The site on this acyltransferase from Salinibacter ruber poses a mixed chemical problem. Its short strands offer isoleucines and backbone hydrogen-bonding groups, while the adjoining loops set aromatic rings among lysines and an aspartate, so a binder meets nonpolar surface and charge side by side. Every structure and binding effect described here is computed, and none has been measured.

The target sequence is: MRLHKINIPKNPWKISIGDNTYIDDQTVLLATGKKSDNFKIKIGSRCGFNRFTMIDAAERVKIEDEVRVGPLCYITDHDHGNQIGQPVHAQSLVCEPVHIGKDVWVGAGTTILKGVEIGDKSVVGAGAVVTESIPAASIVAGVPARVIGKRK

The starting design, a 90-residue minibinder, is: SDDEDDYDNVKVIDFSKVLEKLAKKALGKDYKKMSEKEFKKKLEKHVDEMAREVIKESYPEYTDKDIKEKPNLVELMRKLIKNHFRRLLQ

At the start, the binder's fourth helix lies across the site, with L76 against target P12, I15 and I17, and K79 in a salt bridge with target D19. Binder Y59 hydrogen-bonds to the backbone of target I8, and binder E4, Y62, K70 and N72 gather around target W13.

The first variant changes I to T at position 13, N to W at position 83 and L to V at position 88, and predicted binding is weaker. In the starting binder, I13 only grazes the target, L88 has no lasting contact, and N83 hydrogen-bonds to the backbone of target I23. A bulky indole may fit poorly where that small amide sits, but the variant cannot be placed with confidence, and no single change can be blamed.

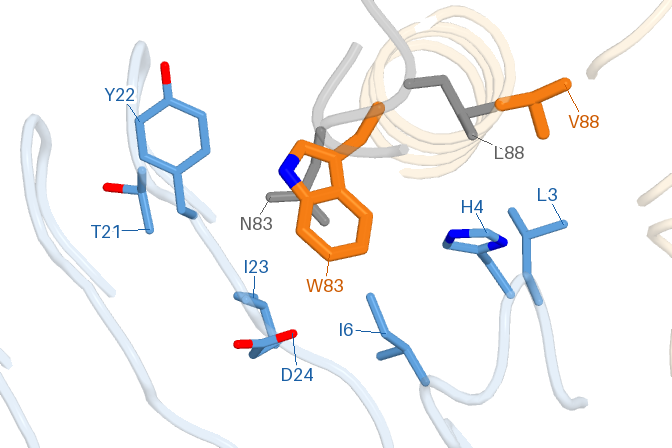
N to W at position 83 and L to V at position 88, with old side chains in gray, new ones in orange, and target residues including H4, Y22 and I23 in blue. These views use one predicted model apiece and draw its polar contacts as dashes; the description keeps to bonds found in a majority of the models.

Changing K to H at position 11, in the binder's first strand, makes predicted affinity much higher. The lysine brushes target P9, and the histidine touches target N7, I8 and P9 just as lightly, so local contacts do not explain the gain. Elsewhere, binder D2 gains a backbone hydrogen bond with target K35 and binder E4 a salt bridge with target K14, while binder N83 leaves target I23. Removing a positive charge near a lysine-rich surface may help. This variant becomes the running best.

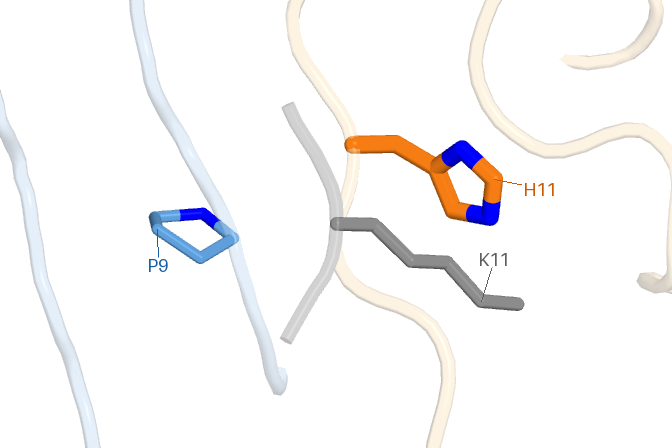
K to H at position 11, beside target P9.

With E to H at position 4, I to F at position 13 and Y to F at position 62, the design is far less likely to bind, by the model. In the running best, E4 forms salt bridges with target K14 and K40, I13 pairs backbones with target I6, and Y62 rests on target P12 and W13. The variant has no reliable pose, so lost charge, added bulk and the missing hydroxyl all remain possible causes.

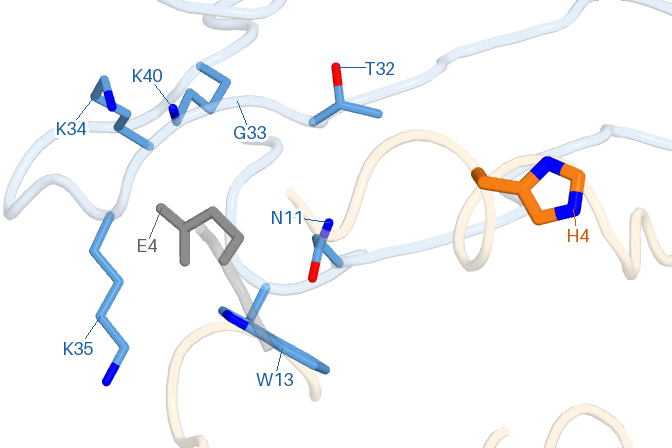
E to H at position 4, overlaid on the earlier pose near target K34, K35 and K40.

Combining D to E at position 2, Y to F at position 62 and L to V at position 76 gives much weaker predicted binding. Binder positions 2 and 62 keep their contacts. V76 still meets target I15 and I17 but no longer reaches P12. The shorter side chain may underfill this hydrophobic patch, and new hydrogen bonds from binder N72 to the target backbone do not appear to compensate.

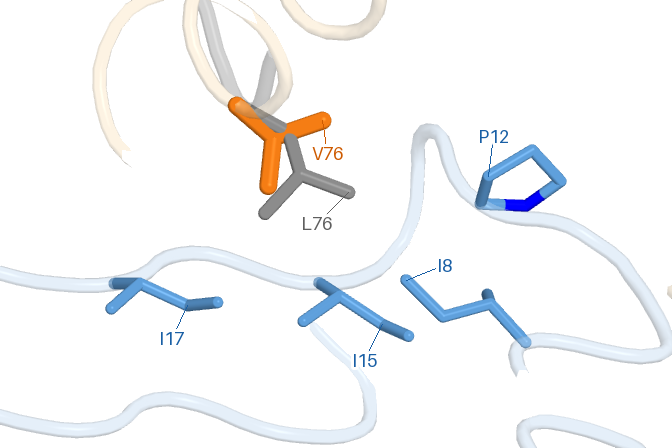
L to V at position 76, among target I8, P12, I15 and I17.

The set of V to D at position 10, H to M at position 11 and R to T at position 87 is predicted to be strongly deleterious. Binder V10 lies against target P9, a nonpolar contact that aspartate gives up. Binder M11 touches the target only lightly, and T87 keeps the contact with target Y22. The pose also shifts, and the links from binder D2 to target K35 and binder E4 to target K14 disappear, so the cost may be shared.

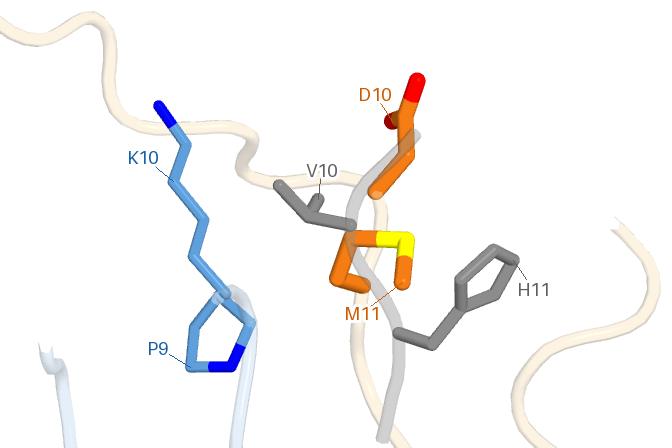
H to M at position 11 and V to D at position 10, near target P9 and K10.

A lone change of K to H at position 70 is predicted to be neutral. Either side chain lies against target W13, which suggests that an imidazole can stand in for lysine in this binder loop. Binder H11 gains a backbone hydrogen bond with target I8 to no evident benefit, and the running best keeps K70.

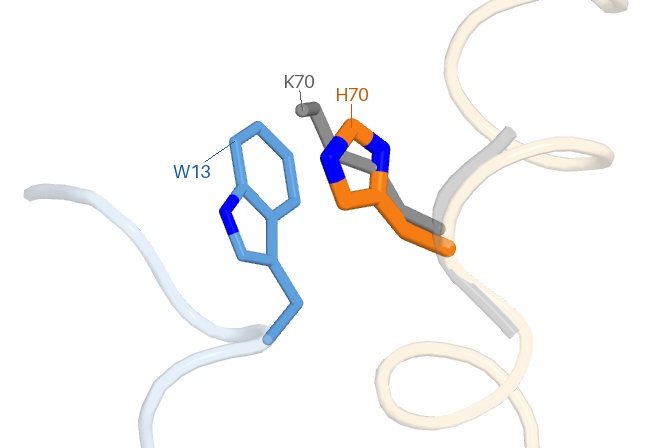
K to H at position 70, next to target W13.

Predicted affinity for the variant with H to Q at position 11, L to M at position 76 and N to S at position 83 is much lower. Binder Q11 gains a backbone bond with target P9, and binder M76 extends its packing to target I8. However, binder N83 hydrogen-bonds to the backbone of target G18, N20 and T21, and the shorter serine holds only the bond to T21. The binder's D2 and E4 also lose target K35 and K14, respectively. These losses may outweigh the added contacts.

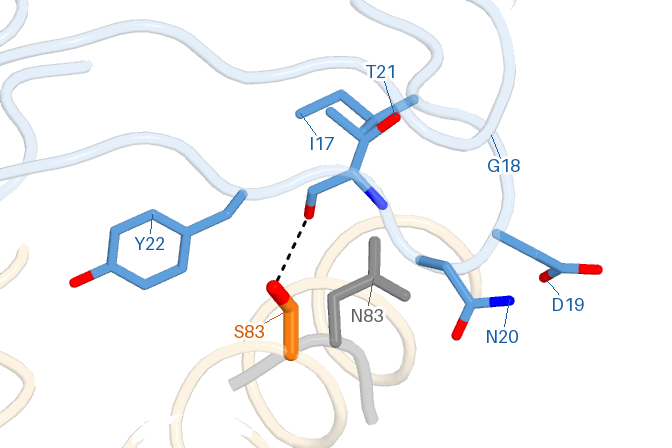
N to S at position 83, along target residues I17 to Y22.

Changing D to W at position 3, I to F at position 13 and K to I at position 70 greatly weakens predicted binding. Binder W3 settles against target G33 and L93, where the aspartate makes only glancing contact with the target, and binder F13 and I70 retain their predecessors' contacts. Binder D6 loses its hydrogen bond to the backbone of target N11, but the contacts hardly account for so large a drop.

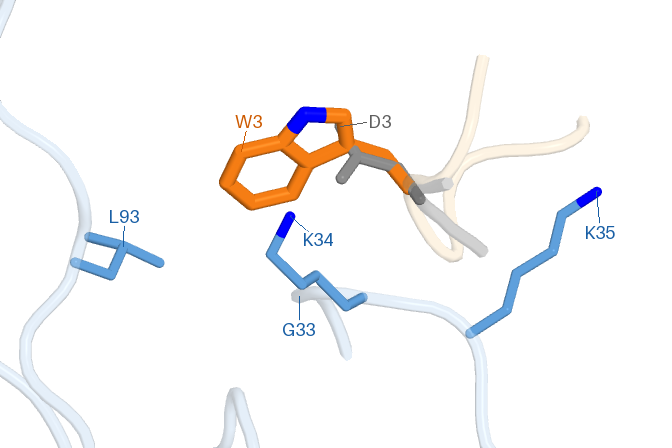
D to W at position 3, with target G33, K34, K35 and L93.

A variant carrying E to F at position 4, D to V at position 8 and Y to Q at position 59 is much less likely to bind, by the model. Binder F4 keeps none of the glutamate's salt bridges or hydrogen bonds, and binder position 8 trades a bond with target K10 for packing on target W13. Binder Q59 loses both the tyrosine's bond to the backbone of target I8 and its contact with target P12. Several parts of the interface loosen together, leaving the cause unresolved.

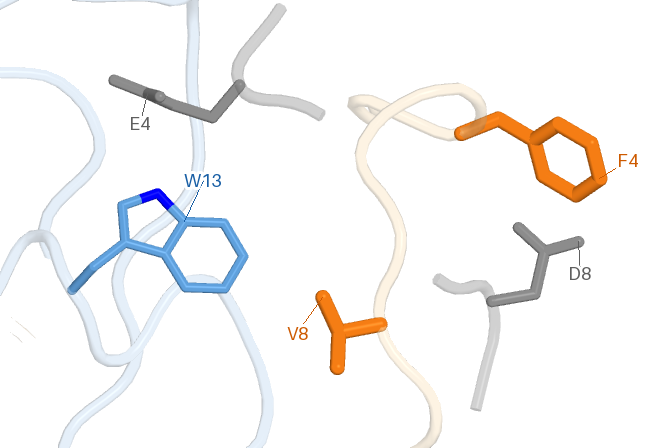
E to F at position 4 and D to V at position 8, with the old binder overlaid on the new pose near target W13.

After a change of S to K at position 16, predicted affinity is about the same. This binder loop residue moves from target L3 to target M1, apparently exchanging one peripheral contact for another. The running best keeps serine.

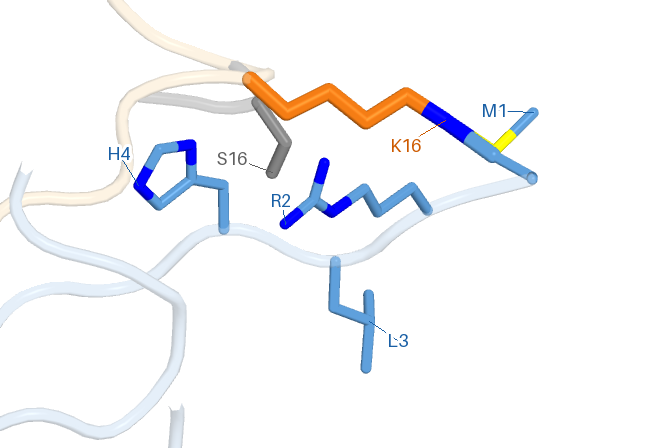
S to K at position 16, beside target M1, R2, L3 and H4.

Changing K to M at position 70 is predicted to be deleterious. Methionine still lies on target W13, but binder D2, E4 and D6 lose contacts with target K35, K14 and N11, respectively. Since histidine is tolerated here, the position may prefer a side chain that combines packing with polar character.

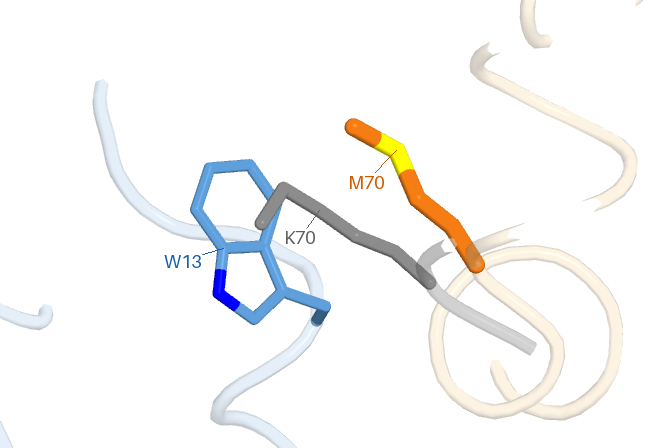
K to M at position 70, next to target W13.

Together, Y to F at position 59, K to I at position 70 and L to V at position 80 lower predicted affinity sharply. Phenylalanine lacks the hydroxyl with which binder Y59 can bond to the backbone of target I8. Isoleucine removes the charge beside target W13, and valine shortens a residue that only skims the target's isoleucines. Any of these could matter, as the model gives no dependable pose.

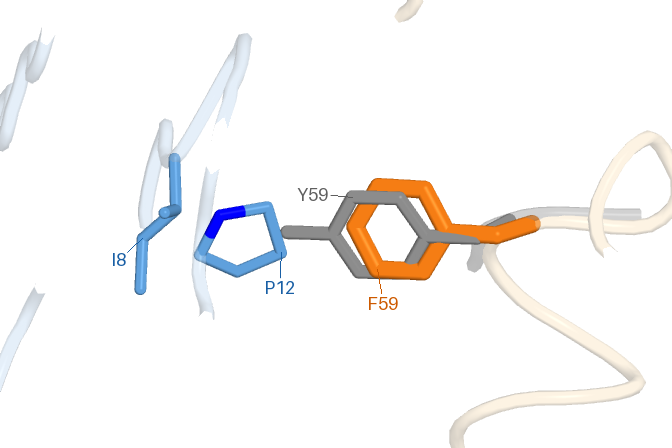
Y to F at position 59, overlaid on the earlier pose beside target I8 and P12.

With L to Y at position 76 as the only change, predicted binding is far weaker. The leucine fits against target P12, I15 and I17, whereas the tyrosine variant cannot be positioned confidently. A larger, rigid ring with a polar tip probably suits this nonpolar patch poorly.

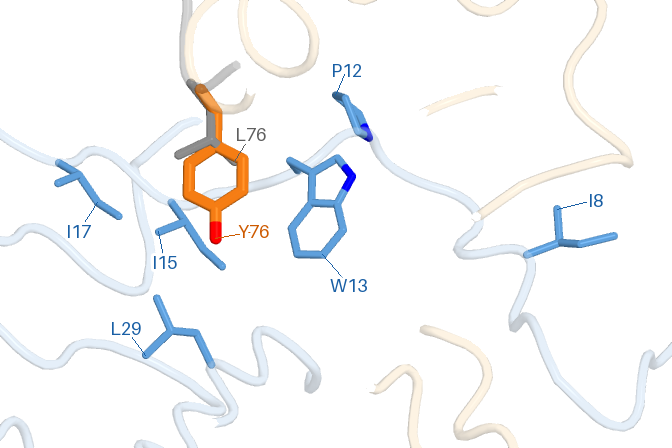
L to Y at position 76, with target residues including I8, P12, I15 and I17.

The combination of E to W at position 4, D to Q at position 6 and N to G at position 72 leaves predicted binding essentially unchanged. Binder W4 has no stable contact, Q6 only brushes target K10, and G72 gives up most of the packing on target W13 and F39. New contacts from binder H11 to target I8 and binder K79 to target G18 may compensate. The result suggests that the E4 salt bridges are dispensable, and cautions against blaming earlier drops on their loss alone. These changes are not carried forward.

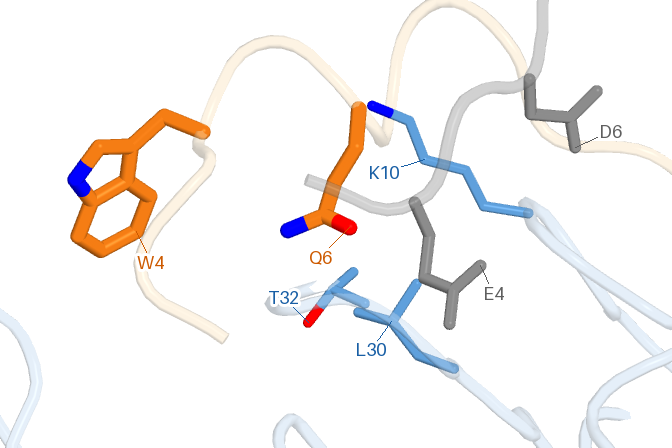
E to W at position 4 and D to Q at position 6, with the old binder overlaid on the new pose near target K10, L30 and T32.

Changing Y to K at position 7, L to A at position 22 and L to F at position 73 gives stronger predicted binding. Binder L73 touches target P12, and phenylalanine covers both P12 and W13, as suits an aromatic ring beside proline and tryptophan. Binder position 7 loses a backbone hydrogen bond to target K10, position 22 stays off the interface, and binder S1 gains a backbone bond to target K35. F73 is a plausible source of the gain, though it is not tested alone. All three changes enter the running best.

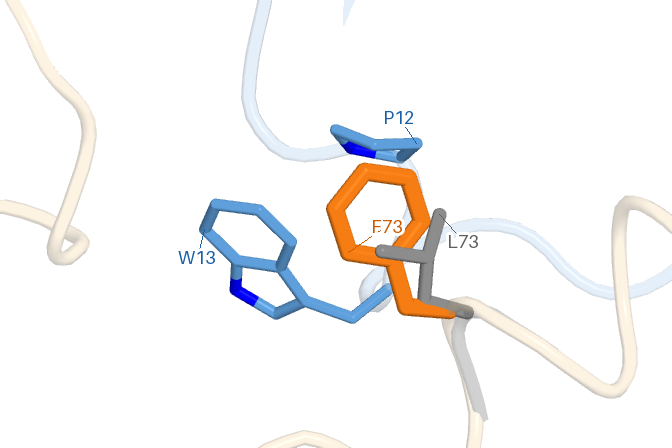
L to F at position 73, beside target P12 and W13.

The best design overall carries K to H at position 11, Y to K at position 7, L to A at position 22 and L to F at position 73. Its interface is confidently modelled, and its predicted binding is far stronger than that of the starting design.

Its sequence is: SDDEDDKDNVHVIDFSKVLEKAAKKALGKDYKKMSEKEFKKKLEKHVDEMAREVIKESYPEYTDKDIKEKPNFVELMRKLIKNHFRRLLQ

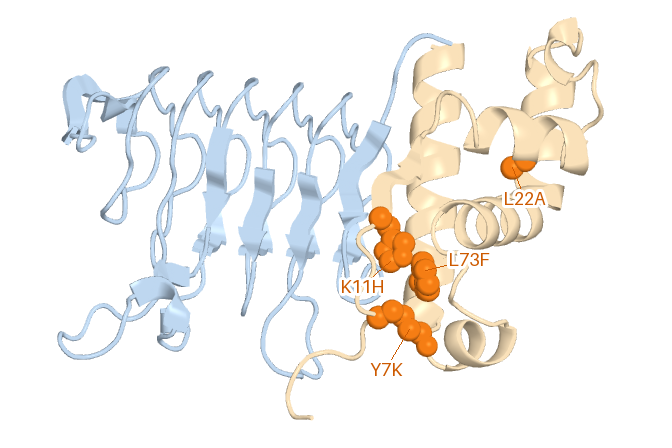
The final complex, with the target in pale blue, the binder in pale orange and side chains that differ from the start as orange spheres.

The predictions favor a binder that covers target P12, W13, I15 and I17 with closely fitted nonpolar groups: leucine at position 76 and, less certainly, phenylalanine at 73. Around them, the best design meets the target backbone through the side chains of Y59 and N83 and the backbone of I13 and F15, and pairs K79 and R86 with target D19. Support for tyrosine at 59 and asparagine at 83 comes only from combined changes. The clearest single gain is histidine in place of lysine at binder position 11, while position 70 accepts either. The binder's acidic N-terminus complements the target's lysines, although E4 is replaceable in at least one setting. The predictions argue against tyrosine at 76 and methionine at 70 and, more tentatively, against valine or methionine at 76, isoleucine at 70 and replacing V10, H11 or I13.